The target is ribosome-binding factor A from Oenococcus oeni.

Target sequence: MPKHAKSARLLRVEGTIQREISEILVKEVSDPRLKDVTITGIDMTPDFSIAYVYWTIYSDLASSGEKADAGLQAAKGLIKRQLARKMTTFKIPDLIFKRDTAIEYGDHIEQLIAKLNHESK

Starting nanobody, numbered sequentially rather than by an antibody scheme: QLQLVESGGGLVQAGGSLRLSCTASGRTLVIGWFRQGPGKEREFVALIIWASGNTYYADSVKGRFTISRDNAKNTLYLQMNSLKSEDTAVYYCAAYALDRETYLPSSYWGKGTRVTVSS

Predicted complex (target, then binder):
């Protein structure tokens, strides 16, 4: 059981970054390794210096995940530049891309079920 | 907007079998089945995580129901065997998928297909 909830400001910034990165991937990035990538969440450090960017990929090919990881690393600079253009009043955090193993392997499956059902338990 | 269309519901005798289908109009991250019986709250039945293929089942259906998919057709199946009267419900396909307008994942629901198990 967590001792601290994230602040409203932190949650709002995480949501904004998630939306903006997702849009950048669709509109600004042409790398074919990234066409099926979905950003599933952002976890920022409390000082806003680092954003852990969780992602998954719509593919049943094992190699697609490795290629997407490489593509995200290659696109990091472009993504940060596009974020800076969009979030001019905010210092852009360093981005660390992590594959969302929780969604892919069912960690916290009860939370996922509740999200689909619009209820929390 | 992702659309989910269920089919395959009907009337079946207890002990019988039925196969439900759900066709998705696009790609999903997670897709599965929920059901709502008469006078009951909607409950989870089964889901599959599209990337890994991992499946999860409610305890009440384990060993009797099998969820599967056809990636080429964007179609989800629920094979229901050894049906009981308690399985009578409207079965809903539900998915977690990228919303093309907001660029964030969202939940989507079909309209449901009715399954009636007679004793």
């Amino acid at each position: 059981m967590p001792k601290h909830a994230k602040s409203a400001r932190l949650l709002r910034v995480e949501g904004t970054i998630q939306r903006e990165i997702s849009e950048i991937l669709v509109k600004e990035v042409s790398d074919p390794r990234l066409k099926d990538v979905t950003i599933t969440g952002i976890d920022m450090t409390p000082d806003f210096s680092i954003a852990y960017v969780y992602w998954t990929i719509y593919s049943d090919l094992a190699s697609s995940g490795e290629k997407a990881d490489a593509g995200l690393q290659a696109a990091k600079g472009l993504i940060k530049r596009q974020l800076a253009r969009k979030m001019t009043t905010f210092k852009i955090p360093d981005l660390i891309f992590k594959r969302d193993t929780a969604i892919e392997y069912g960690d916290h499956i009860e939370q996922l079920i509740a999200k689909l059902n619009h209820e929390s338990k | 907007q992702l659309q989910l269309v269920e089919s395959g519901g009907g009337l079946v005798q207890a002990g019988g079998s039925l196969r439900l289908s759900c066709t998705a109009s696009g790609r999903t991250l997670v897709i599965g089945w929920f059901r709502q019986g008469p006078g009951k709250e909607r409950e989870f039945v089964a889901l599959i995580i599209w990337a890994s293929g991992n499946t999860y089942y409610a305890d009440s259906v384990k060993g009797r129901f099998t969820i599967s998919r056809d990636n080429a057709k964007n179609t989800l199946y629920l094979q229901m065997n050894s049906l009981k009267s308690e399985d009578t419900a409207v079965y809903y396909c539900a998915a977690y998928a990228l919303d093309r307008e907001t660029y964030l994942p969202s939940s989507y629901w079909g309209k449901g297909t009715r399954v009636t198990v007679s004793s």

All structures and binding effects described here are inferred by computation, not observed in experiments.

## Variant 1: Y103F

The predicted effect of Y103F on binding is neutral. Binder Y103, in CDR3, lies against the target helix bearing S22, E23 and V26, and its backbone hydrogen-bonds to S22. Phenylalanine keeps all of this and also reaches target K27, so the hydroxyl appears dispensable. The starting sequence remains the working design.

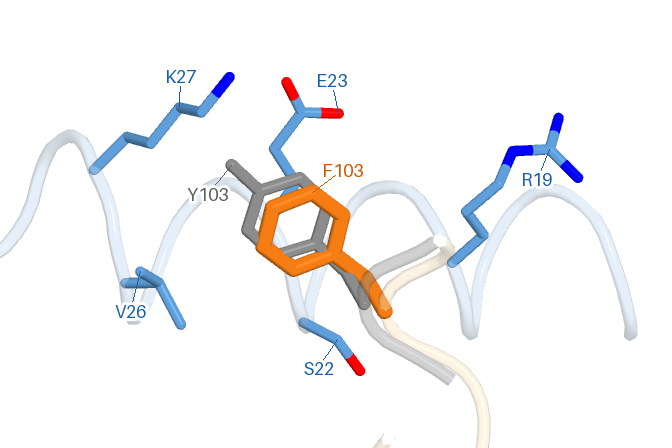
Y103F, with the old side chain in gray, the new one in orange, and target R19, S22, E23, V26 and K27 in blue. Each close-up shows one of several predicted models, with close polar atoms joined by dashes; only those that persist from model to model count as bonds in the text.

## Variant 2: Y103L

Under Y103L, modelled binding is essentially unaffected. Leucine covers target S22, E23 and V26 as tyrosine does, and the backbone hydrogen bond survives. This suggests that a sizeable nonpolar side chain can serve here without an aromatic ring. The edit is not kept.

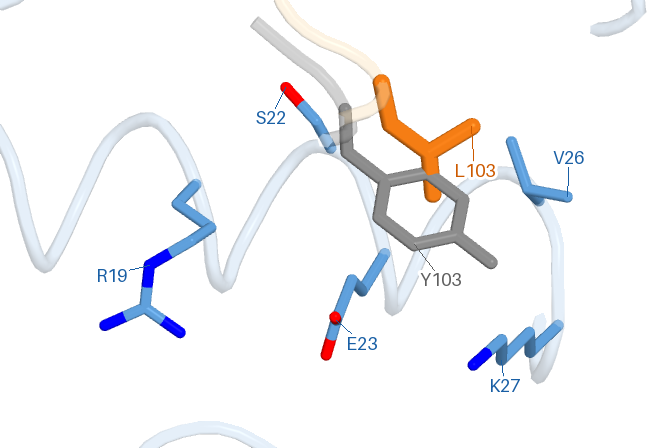
Y103L beside target R19, S22, E23, V26 and K27.

## Variant 3: Y56H

Binding after Y56H is predicted to be about the same. Binder Y56, at the end of CDR2, hydrogen-bonds to the backbone of target Y105 and rests against G106 and I109. The shorter histidine retains only the I109 contact, so that hydrogen bond seems to contribute little. Tyrosine stays.

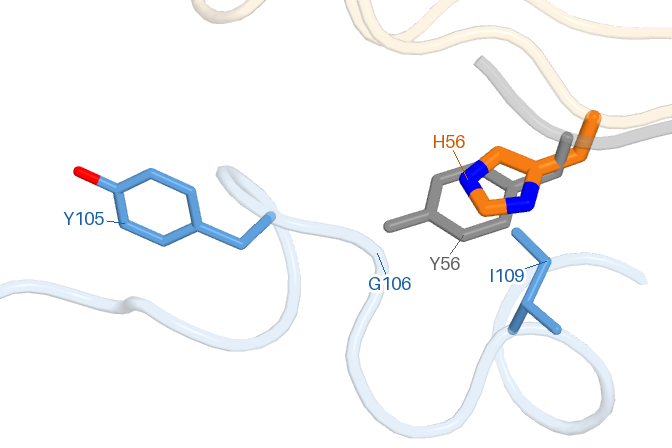
Y56H with target Y105, G106 and I109.

## Variant 4: T102G

The computed effect of T102G is neutral. Binder T102, in CDR3, only grazes target R19, and glycine makes no lasting contact. Some contacts shift elsewhere, but the threonine apparently has little to lose at the interface. The working design is unchanged.

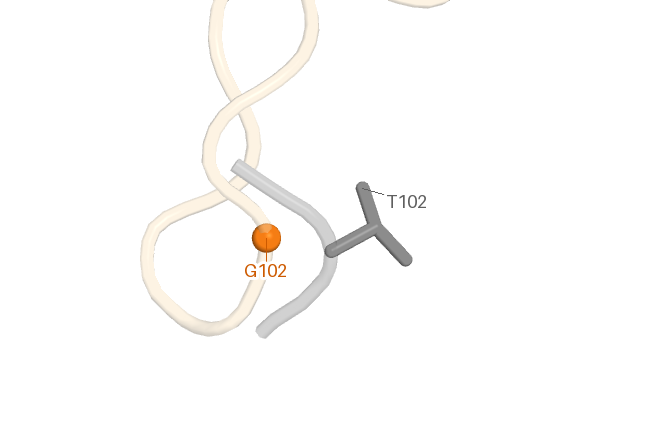
T102G, with no target residue near enough to be drawn.

## Variant 5: N54L

Under N54L, expected binding is much as before. Binder N54, in CDR2, sits at the fringe of target E104 and Y105. Leucine settles against Y105, while CDR3 loses contacts with target V26 and R19. The gain may be too small to matter or may be offset by those losses. The edit is set aside.

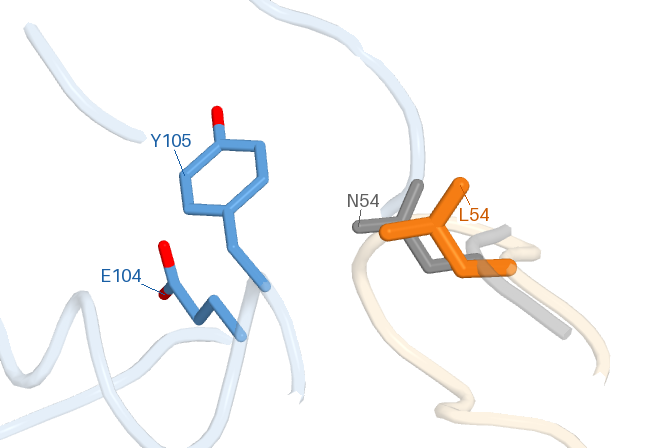
N54L next to target E104 and Y105.

## Variant 6: S52H

Binding after S52H is modelled as roughly unchanged. Binder S52, in CDR2, hydrogen-bonds to the backbone of target E104. Histidine gives up that bond and instead leans on E104 and Y105, plausibly an even trade of a polar interaction for surface contact. Serine is retained.

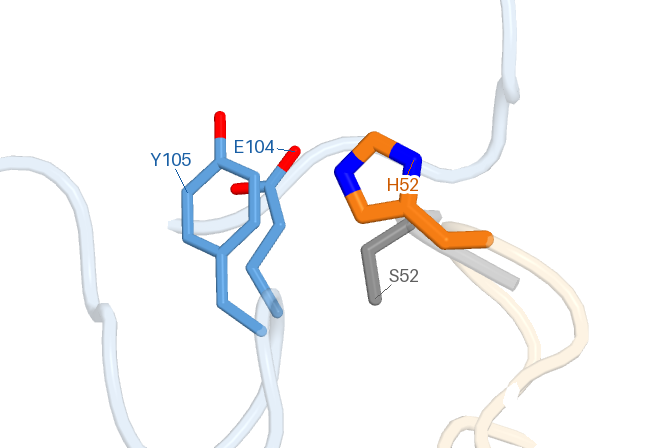
S52H alongside target E104 and Y105.

## Variant 7: Y96E

The predicted effect of Y96E on binding is detrimental. Binder Y96, early in CDR3, lies against target K115 and hydrogen-bonds to it. Glutamate forms a salt bridge with K115 and touches L112, while binder contacts with target I103 and V26 are lost elsewhere. A charged group must shed water to enter an interface, and this salt bridge may not repay both that cost and the loss of the ring. The working design keeps Y96.

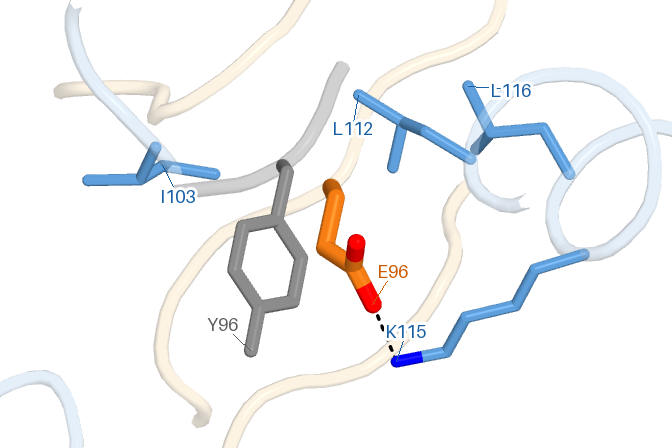
Y96E among target I103, L112, K115 and L116.

## Variant 8: A51V

Under A51V, predicted binding to the target is better. Alanine and valine at this CDR2 position both touch target E104. Elsewhere, binder L29 moves from target T38 to Y58, binder I49 loses target I103, and binder R27 no longer sits near the like charge of target K35. Fuller packing by valine or reduced repulsion could help, though the contacts single out no cause. A51V enters the working design.

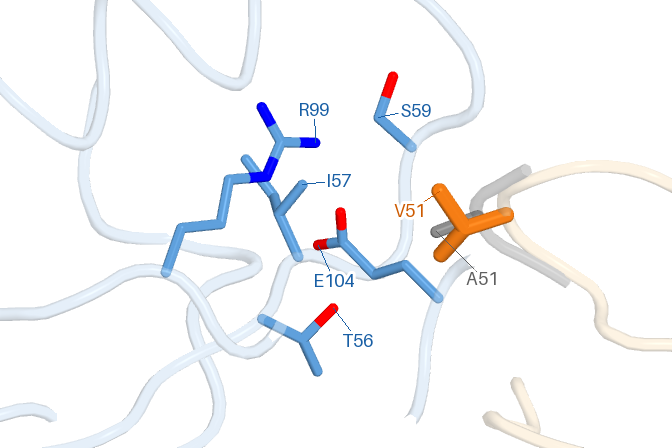
A51V with target T56, I57, S59, R99 and E104.

## Variant 9: W50I

Binding after W50I is predicted to improve. In the working design, binder W50 in CDR2 only brushes target D60, and isoleucine is similarly marginal to Y58 and D60. The gains lie elsewhere: binder V51 reaches target I57, binder L29 regains target T38, and binder Y103 hydrogen-bonds to target K27. Removing a bulky, little-used ring may let neighboring residues settle more closely. W50I is carried forward with A51V.

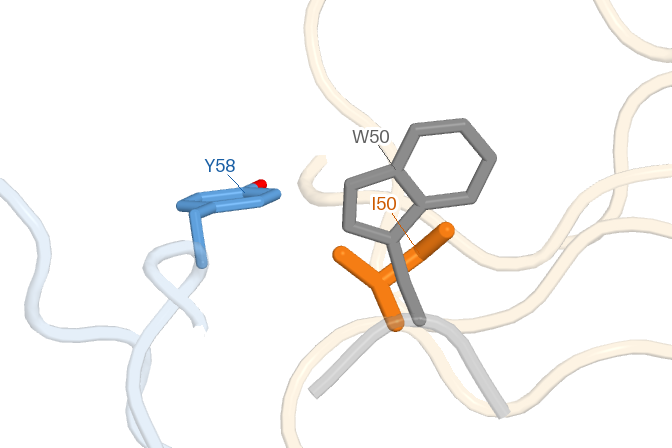
W50I near target Y58.

## Variant 10: N54R

The modelled effect of N54R on binding is neutral. Arginine extends against target Y105, which asparagine scarcely reaches, and nothing else changes. As with leucine, closer contact at this edge seems to add little. The working design remains A51V/W50I.

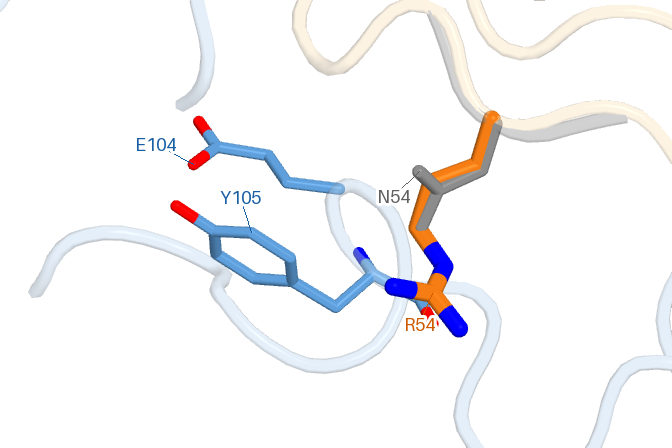
N54R beside target E104 and Y105.

## Variant 11: I49R

Under I49R, computed binding is far worse. Binder I49, at the start of CDR2, rests on target E104. Arginine spreads across target I103 through G106 and hydrogen-bonds to the backbones of A102, I103 and G106. Meanwhile, binder L47 loses target I109 and binder V51 loses target I57. The likely problem is a long, charged side chain crowded beside a hydrophobic surface, a cost that extra contacts need not cover. Isoleucine stays.

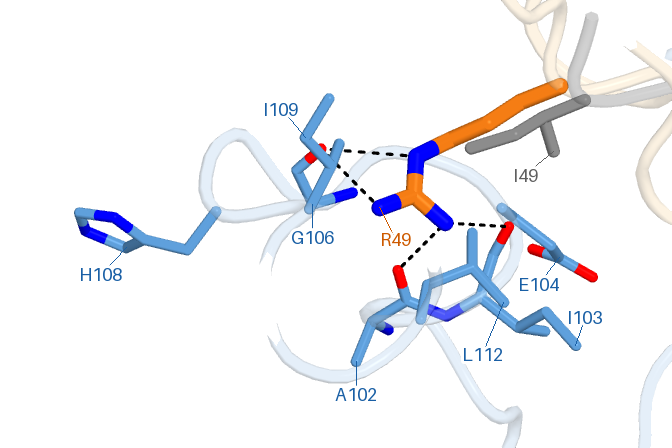
I49R among target A102, I103, E104, G106, H108, I109 and L112.

## Variant 12: L29Y

Binding after L29Y is predicted to fall sharply. Binder L29, in CDR1, fits against target T38, on a strand, and Y58, in a loop. Tyrosine keeps both, hydrogen-bonds to T38 and also meets target T56 and I103. However, binder V51 loses target I57, and binder Y103 loses its bond to target K27. The ring may be too large for the site, although the contacts alone do not explain so large a drop. The edit is discarded.

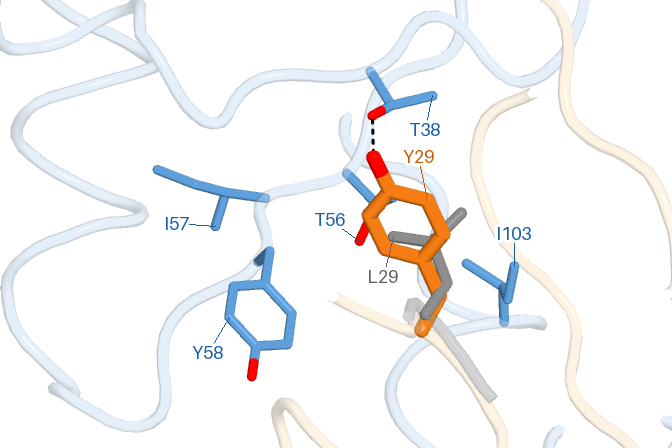
L29Y with target T38, T56, I57, Y58 and I103.

## Variant 13: P105L

The predicted effect of P105L on binding is favorable. Binder P105, in CDR3, only skims target Q18 and the strand from T38 to T40, whereas leucine sits against T40. Binder R42 gains a backbone hydrogen bond to target N117, though CDR3 gives up a contact with T38 and the bond to K27. Longer reach may help, as may release from proline's backbone constraint. The working design becomes A51V/W50I/P105L.

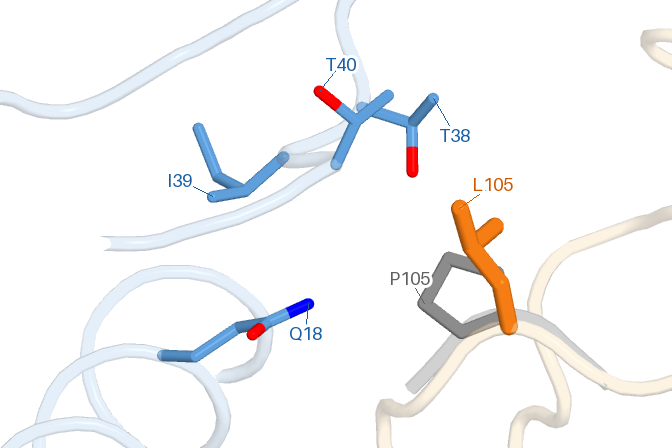
P105L facing target Q18, T38, I39 and T40.

## Variant 14: N54R

Under N54R, now made alongside P105L, expected binding is unaffected. Arginine again replaces a glancing approach to target E104 and Y105 with steady contact on Y105. The repeated result supports reading binder position 54 as tolerant, and asparagine stays.

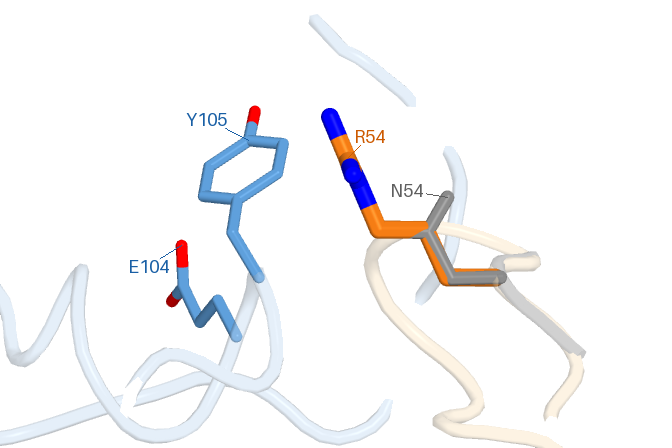
N54R in the updated design, with target E104 and Y105.

## Variant 15: Y103N

Binding after Y103N is computed to be greatly reduced. In the working design, binder Y103 spans target R19, S22, E23 and V26. Asparagine keeps the backbone hydrogen bond but touches only S22. Since phenylalanine and leucine are tolerated in the starting design, the important feature appears to be nonpolar coverage of the helix, which the backbone bond cannot replace. The edit is dropped.

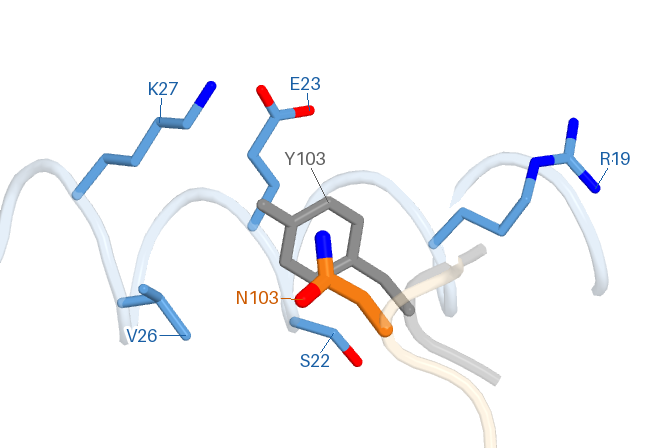
Y103N beside target R19, S22, E23, V26 and K27.

## Variant 16: L105N

The modelled effect of L105N is neutral. Asparagine trades leucine's contact with target T40 for a hydrogen bond to the backbone of I39. Two quite different residues thus fare alike, suggesting that the benefit of P105L comes from engaging this strand or removing proline, rather than from hydrophobicity itself. Leucine remains in the working design.

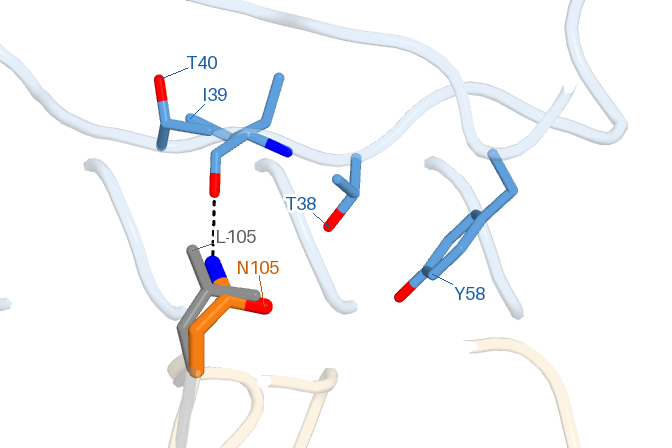
L105N with target T38, I39, T40 and Y58.

## Variant 17: Y103F

Under Y103F, predicted binding is once more about the same. Phenylalanine preserves the backbone hydrogen bond and the coverage of target R19, S22, E23 and V26, and adds K27. The hydroxyl seems unnecessary in this background too. The edit is not adopted.

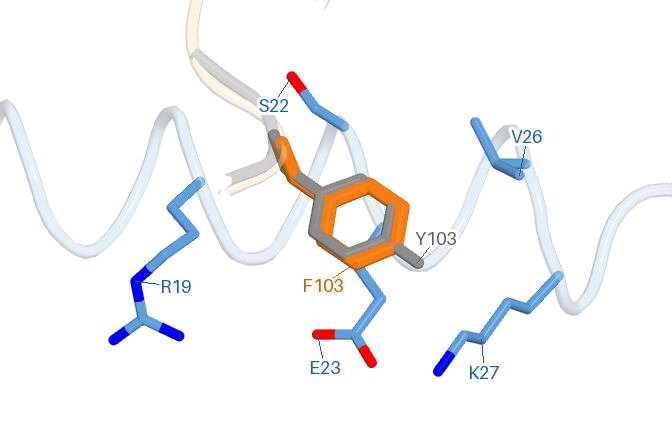
Y103F in the updated design, with target R19, S22, E23, V26 and K27.

## Variant 18: Y103E

Binding after Y103E is predicted to be much weaker. Glutamate loses both tyrosine's coverage of the helix and the backbone hydrogen bond, leaving only a faint contact with target S22. No salt bridge forms with target R19 or K27. The carboxylate is probably a poor match for nonpolar V26 and may be repelled by E23. Tyrosine stays.

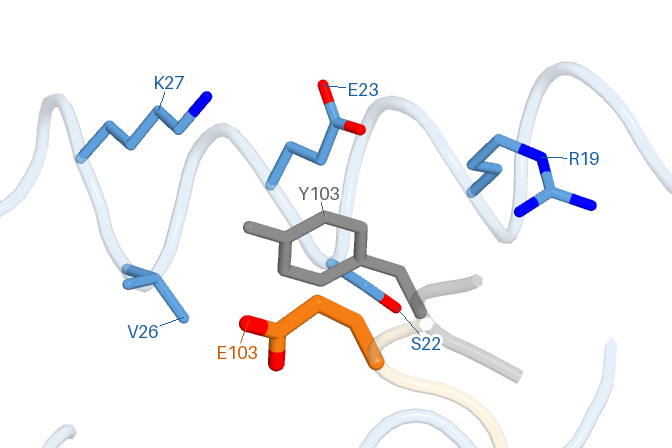
Y103E near target R19, S22, E23, V26 and K27.

## What the target wants

The best design overall is A51V/W50I/P105L. It is predicted to bind far better than the starting nanobody, and its interface is modelled with moderate confidence.

Final sequence: QLQLVESGGGLVQAGGSLRLSCTASGRTLVIGWFRQGPGKEREFVALIIIVSGNTYYADSVKGRFTISRDNAKNTLYLQMNSLKSEDTAVYYCAAYALDRETYLLSSYWGKGTRVTVSS

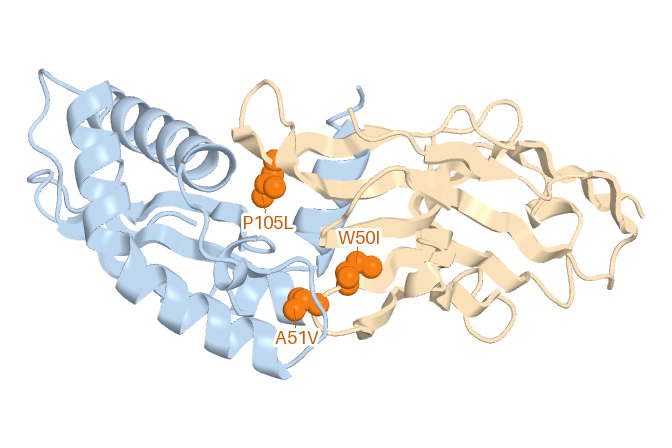
The final complex, with the target in pale blue, the binder in pale orange, and the side chains changed by A51V/W50I/P105L as orange spheres.

The predictions favor a binder that covers several separate patches. On the target's C-terminal helix, I109, L112, I113 and L116 meet nonpolar and aromatic side chains at binder V30, F34, F44, L47, Y56 and Y96. Polar links join binder R27 to target D36, binder R42 to target N117, and binder N71 to target D60. Most of these positions are never edited, so their importance is inferred from the structure alone.

On the target helix from R19 to V26, the predictions favor a large, mostly nonpolar residue at binder 103. Tyrosine and phenylalanine serve equally, as does leucine in the starting design. Around target T38, I57, Y58 and E104, they favor moderately sized aliphatic residues: binder L29, I49, I50 and V51. At the target strand bearing I39 and T40, leucine at binder 105 is preferred to proline, and asparagine does about as well as leucine. Binder positions 52, 54, 56 and 102 tolerate the edits tried without gaining from them.

The predictions disfavor a small polar or acidic residue at binder 103, glutamate at 96, arginine at 49 and tyrosine at 29. The last three each add a salt bridge or hydrogen bonds and still lower predicted binding, so a new polar interaction appears to be worth less here than a side chain whose size and polarity suit its site.